Student: The site on this target, 7,8-dihydroneopterin aldolase, features a tryptophan on a helix, with loops and strands nearby.

The target sequence is MDKVFIKGLEVDAVIGVYDWEKQVRQPLVFDLEMAWNIRVAAQTDDLMHALNYQAVAEFVERFVREQHFQLLESLLDRLADSLMQEFGMPWLSIQVEKPAVVPQARAVGLRIERGDEF

The starting minibinder is GLTERERNRLVTKAGYELQGAIAELEGNLDLLEEDLRAFLRANVSDPADQRTIFNIVWPSIEREVREAEAAQ

Predicted complex (target, then binder):
């Protein structure tokens, strides 16, 4: 199925289990892939039939900024559910990167997939 | 002075540096405190910013080490 994507979406988040992590915002970097049949939008040249990736990006920003999480697992699981509820894509892949956690690594992260790719 | 984003980045780097050092320095609070102060001297020019970052990171590290000691 066709996919809409957002790459490198940076959001400052309160994330982590350590007490000092709860006092700062850390830059998380999100990559999203969303199944969306683009044929009707392509045939009509009408924004009404396109997945609004600007609105998706803004939704992600609000979701992450307004909630505090300890684990990336919890953040991604709930974000995926909320995105699919709000926008109706049948399939979603989200990757998040959290920099600086392992000094010798650029980032650590998690990737999840949800839904059916039809 | 530092912007909020720059301060958060330095707090984060210092925090993970010290978290990783706890085992290496065997929970020695004097060595851990000096490690944090050396990081701040090397990375932060303004002493007021050094104190701000220290006050966020150090209480968290000290409490973690002391709680681990009490659980033994």
């Amino acid at each position: 199925m066709d996919k809409v994507f957002i790459k490198g979406l940076e959001v400052d988040a309160v994330i982590g289990v350590y007490d000092w992590e709860k006092q700062v915002r850390q830059p998380l970097v999100f990559d999203l892939e969303m199944a969306w049949n683009i044929r009707v939008a392509a045939q009509t040249d009408d924004l009404m039939h396109a997945l609004n990736y600007q609105a998706v990006a803004e939704f992600v920003e609000r979701f992450v900024r307004e909630q505090h999480f300890q684990l990336l697992e919890s953040l991604l699981d709930r974000l995926a559910d909320s995105l699919m509820q709000e926008f109706g894509m049948p399939w979603l892949s989200i990757q998040v990167e959290k920099p600086a956690v392992v000094p010798q690594a650029r980032a650590v992260g998690l990737r999840i997939e949800r839904g059916d790719e039809f | 002075g530092l912007t909020e984003r720059e301060r958060n980045r330095l707090v984060t780097k210092a925090g993970y540096e010290l978290q990783g050092a706890i085992a290496e320095l065997e929970g020695n609070l004097d060595l851990l405190e000096e490690d944090l102060r050396a990081f701040l001297r090397a990375n932060v020019s303004d002493p007021a910013d050094q104190r701000t970052i220290f006050n966020i990171v150090w209480p968290s590290i000290e409490r973690e080490v002391r709680e681990a000691e009490a659980a033994q």

What meets that tryptophan?

Tutor: It is target W20, met by T12 and Y16 from the binder's first helix and S60 from its third. Every structure and outcome here is computed, and none is measured. Each trial mutates the parent, the best binder so far, and is compared with it.

Student: Binder S60 touches target D19 and W20, hydrogen-bonding to the W20 backbone, while binder R63 forms a salt bridge with D19. Which direction does binding move with S60F/R63H?

Tutor: Sharply downward, in the prediction. No reliable complex emerges. Phenylalanine may be too bulky and histidine may lose the charge pairing, but their effects can't be separated.

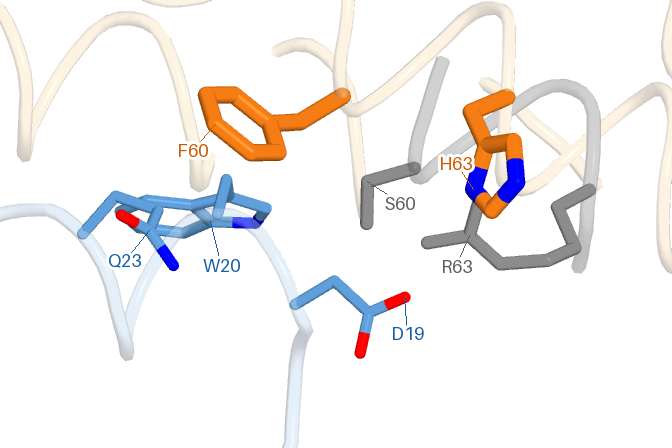
S60F/R63H near target D19, W20 and Q23, with old side chains gray, new ones orange and target residues blue. Each close-up shows one of several predicted models, with close polar atoms joined by dashes; the text goes by what most predictions agree on, which may be fewer bonds.

Student: G15, on the binder's first helix, just grazes target W20. Does G15L make the binder less effective?

Tutor: Yes, it is predicted to be far less effective, with no dependable placement. Glycine probably leaves room for the tryptophan.

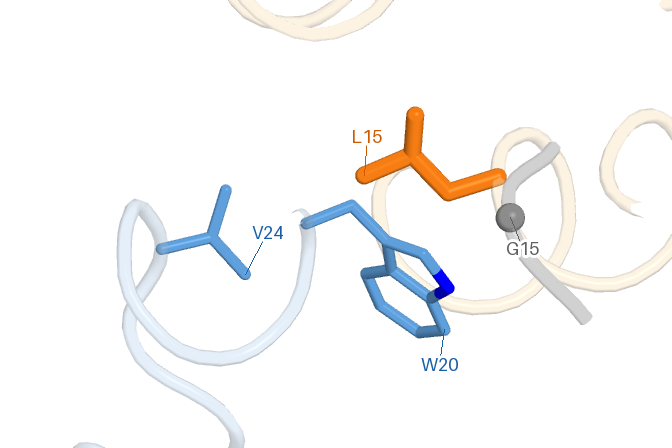
G15L near target W20 and V24.

Student: I56, on the third helix, rests against target Q23. Is I56E harmful or helpful?

Tutor: Harmful, the prediction says. Glutamate only brushes target V24, and the interface shifts: contacts form with target E10 and R25, but binder T12 leaves W20 and S60 loses its hydrogen bond. Nonpolar packing here may steady the pose.

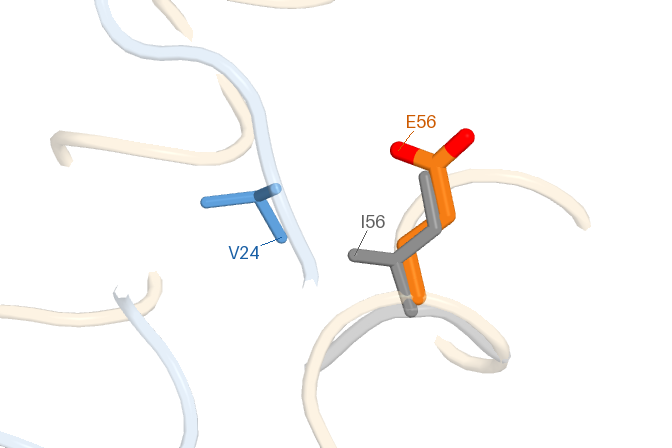
I56E near target V24, with the old binder laid onto the new pose.

Student: Binder Q19 touches and hydrogen-bonds to target Y18, and R63 pairs with target D19. True or false: Q19E/R63K binds less tightly than the parent.

Tutor: False; it is predicted to bind more tightly and becomes the parent. Binder E19 still touches Y18 but hydrogen-bonds to target W20, K63 keeps the salt bridge, and binder E64 now reaches Y18. A carboxylate may suit the tryptophan's ring NH, though neither mutation is tested alone.

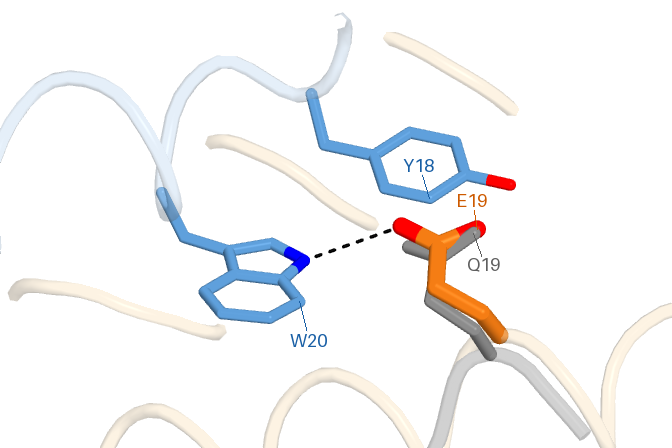
Q19E near target Y18 and W20.

Student: Binder R5 forms salt bridges with target E10 and D12, and S60 holds the W20 backbone. Could R5Q/S60T boost affinity?

Tutor: No, predicted affinity falls steeply, and the binder's position becomes uncertain. The lost charge, threonine's extra methyl group, or both could be responsible.

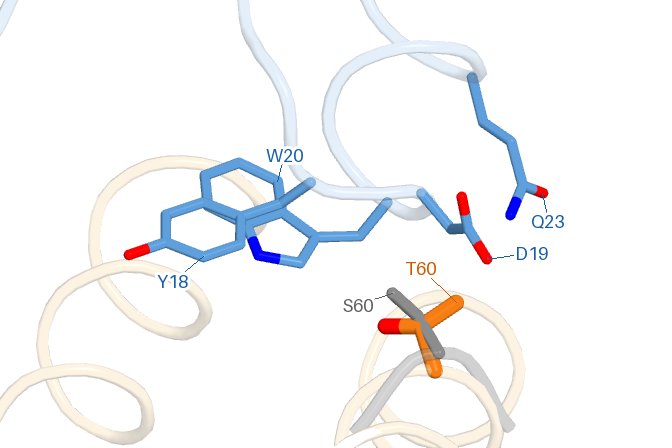
S60T near target Y18, D19, W20 and Q23.

Student: Binder N8 lies against target V24, and S60 against D19 and W20. Would you keep N8W/S60I or drop it?

Tutor: Drop it; modelled binding suffers badly, with no convincing arrangement. Both mutations replace small polar groups with larger hydrophobic ones that may not fit.

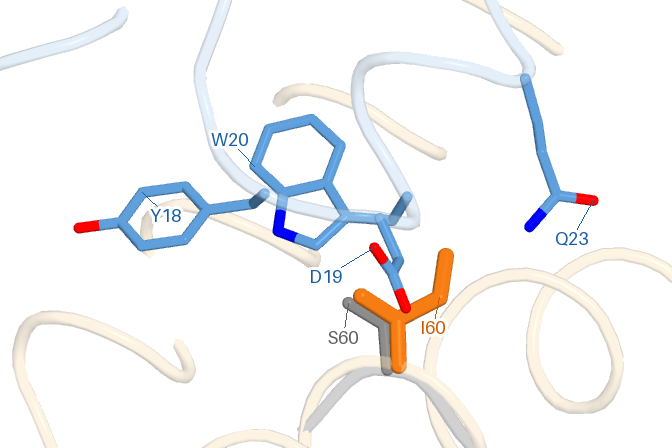
S60I near target D19, W20 and Q23, with the variant laid onto the parent's pose.

Student: Binder Y16 nestles among target Y18, W20, E21, A100 and V101, hydrogen-bonding to E21 and K98. Binder E19 contacts Y18 and W20. Which way does binding go with Y16F/E19D?

Tutor: Far downward, as computed. Phenylalanine keeps the packing but loses both hydrogen bonds, while aspartate keeps glutamate's contacts. The missing hydroxyl is a natural suspect, though the shorter acid may also cost something.

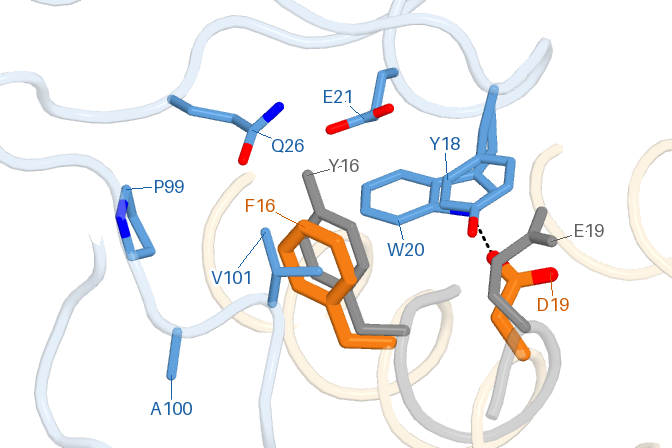
Y16F/E19D among target Y18, W20, E21, A100 and V101.

Student: Does Y16Q, replacing that same well-surrounded tyrosine alone, make the binder less effective?

Tutor: Yes, predicted binding weakens. Glutamine makes only a hydrogen bond to the backbone of target A100, although binder E19 gains packing against W20. A polar group seems unable to stand in for the ring.

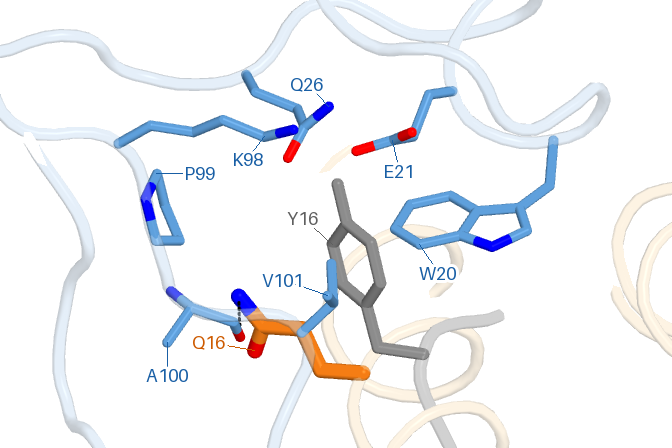
Y16Q among target W20, E21, K98 and A100.

Student: Binder L25 and R51, on the first and third helices, have no lasting contact with the target. Does L25F/R51E harm or help?

Tutor: It helps predicted binding, and both mutations join the parent. Neither new residue makes a lasting contact either, so the interface doesn't explain the gain.

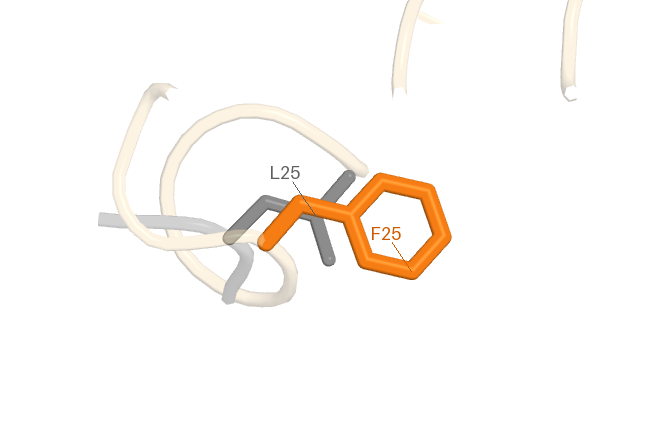
L25F, with no target residue close enough to draw.

Student: Binder G15 grazes target W20, while E19 bonds to it and touches Y18. True or false: G15L/E19Y binds less tightly.

Tutor: True, far less tightly in the prediction, which gives no trustworthy complex. G15L does that alone, so we learn little about the tyrosine.

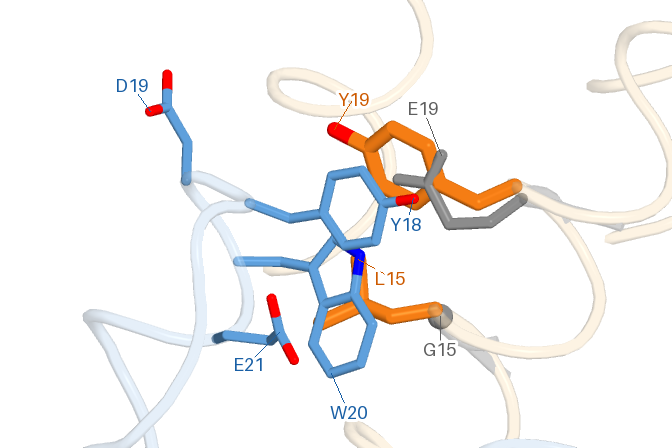
G15L/E19Y near target Y18 and W20, with the variant laid onto the parent's pose.

Student: Could G15Y/E19L, at those same positions beside target W20 and Y18, boost binding?

Tutor: No, a large drop is expected, again without a settled pose. Tyrosine probably crowds W20, and leucine cannot supply glutamate's hydrogen bond.

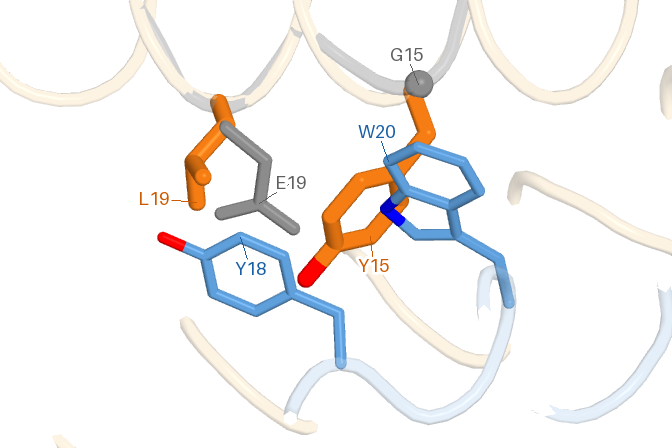
G15Y/E19L near target Y18 and W20, with the variant laid onto the parent's pose.

Student: Binder T12 leans on target W20 and Q26, and in this parent Y16 bonds to target E21, Q26 and K98. Keep or drop T12S/Y16V?

Tutor: Drop it; computed binding is much weaker. Serine only skims target W20, V24 and Q26, and valine retains just A100 and V101. Shrinking both probably leaves the interface underfilled.

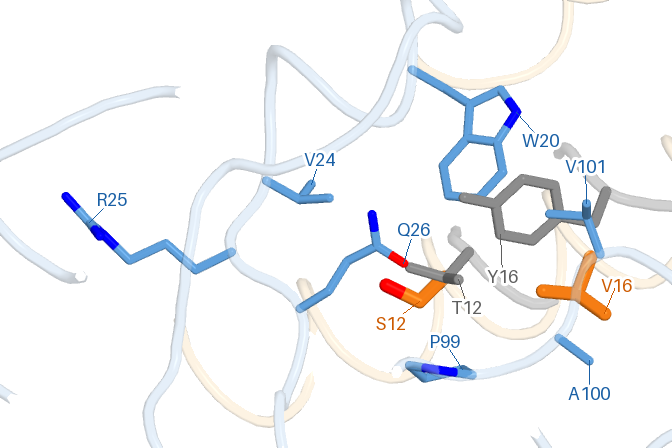
T12S/Y16V near target W20, V24, Q26, A100 and V101.

Student: A21, on the binder's first helix, has no regular target partner. Where does binding move with A21K?

Tutor: Nowhere much; predicted binding stays about level, and the parent stands. Binder Y16 gains packing against target Q26, but the lysine finds no partner, which may be why it matters little.

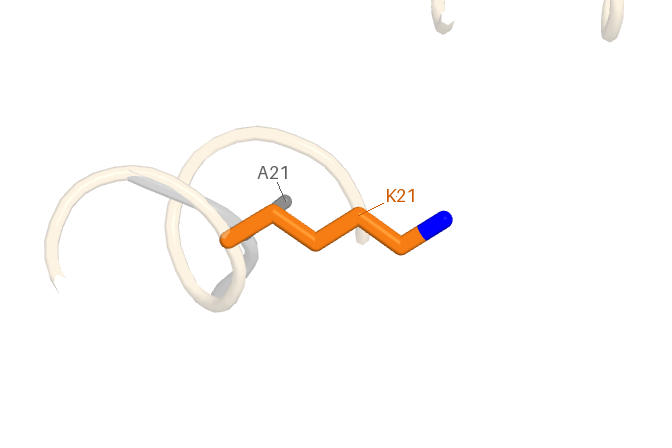
A21K, with no target residue close enough to draw.

Student: Binder V11 touches target V24, and K63 pairs with target D19. Does V11M/K63R make the binder less effective?

Tutor: Yes, much less, by prediction. Both contacts survive and binder N8 gains one with target R25, so contacts don't explain the loss. Since the starting design accommodates arginine, methionine's length is a plausible but unproven cause.

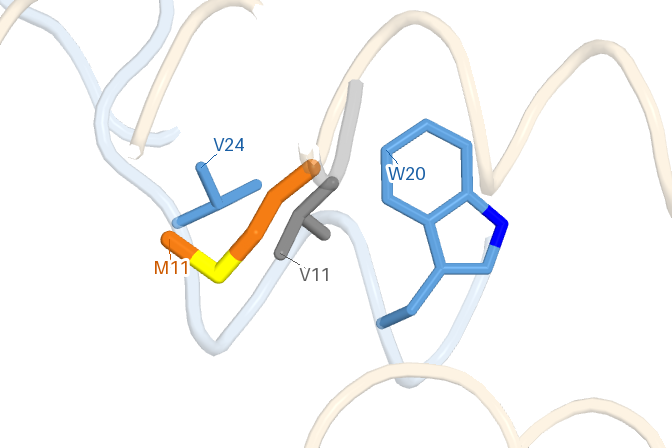
V11M near target W20 and V24.

Student: Binder N8 also sits against target V24. Is N8M harmful or helpful?

Tutor: Harmful to modelled binding, even though methionine touches both V24 and R25. This target loop may prefer a short polar neighbor to extra hydrophobic surface.

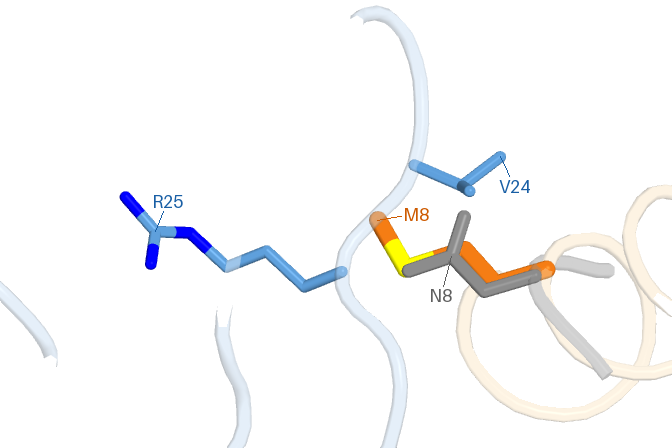
N8M near target V24 and R25.

Student: True or false: N8D, at that same contact with target V24, binds less tightly than the parent.

Tutor: False; predicted binding tightens, and the mutation is carried forward. Aspartate keeps the V24 contact and adds a hydrogen bond to the backbone of target R25. It is about asparagine's size but a stronger acceptor, which probably suits the loop.

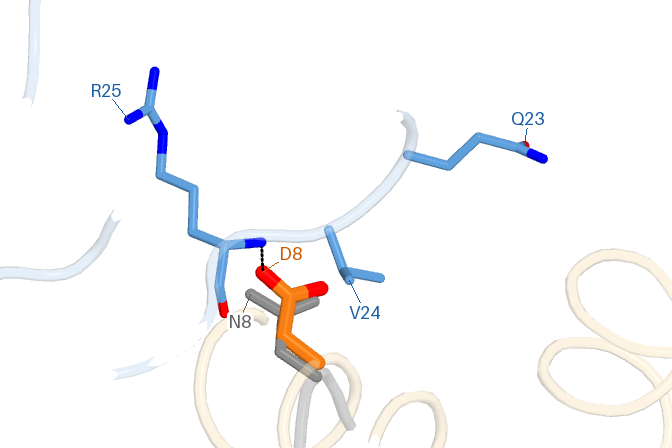
N8D near target Q23, V24 and R25.

Student: Binder G15 makes only glancing contact with target W20. Could G15S boost affinity?

Tutor: No, computed affinity drops heavily. Serine presses against W20, binder E19 loses its hydrogen bond to that residue, and binder Y16 loses both its bond and its packing with target E21. Even a small side chain seems to disturb the surrounding fit.

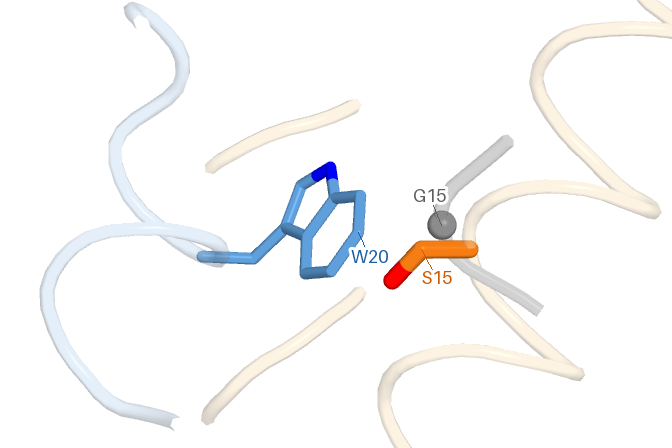
G15S beside target W20.

Student: Which design comes out best overall?

Tutor: The one carrying N8D/Q19E/L25F/R51E/R63K. It is predicted to bind far better than the start, with a confidently modelled interface.

Its sequence is GLTERERDRLVTKAGYELEGAIAEFEGNLDLLEEDLRAFLRANVSDPADQETIFNIVWPSIEKEVREAEAAQ

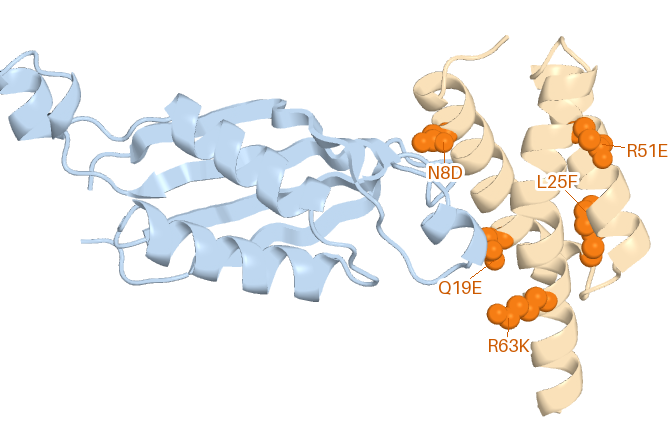
The final complex, with the target pale blue, the binder pale orange and the side chains that differ from the start as orange spheres.

Student: So what does this target want from a binder?

Tutor: The predictions favor a close fit around target W20. On the binder's first helix, that means glycine at 15 to leave room, and tyrosine at 16 for both ring packing and hydrogen bonds. The favored design also has acidic acceptors at 8 and 19, compact packing from V11 and T12, and a positive R5 facing target E10 and D12.

On the third helix, it has nonpolar I56, a small hydrogen-bonding S60, a positive K63 opposite target D19, and E64 against target Y18. Support is firmest for binder positions 8, 15, 16 and 56, which are mutated singly.

The predictions argue against any side chain at 15, losing the ring at 16, an acid at 56 and methionine at 8. Less certainly, they also disfavor added bulk at 11 or 60.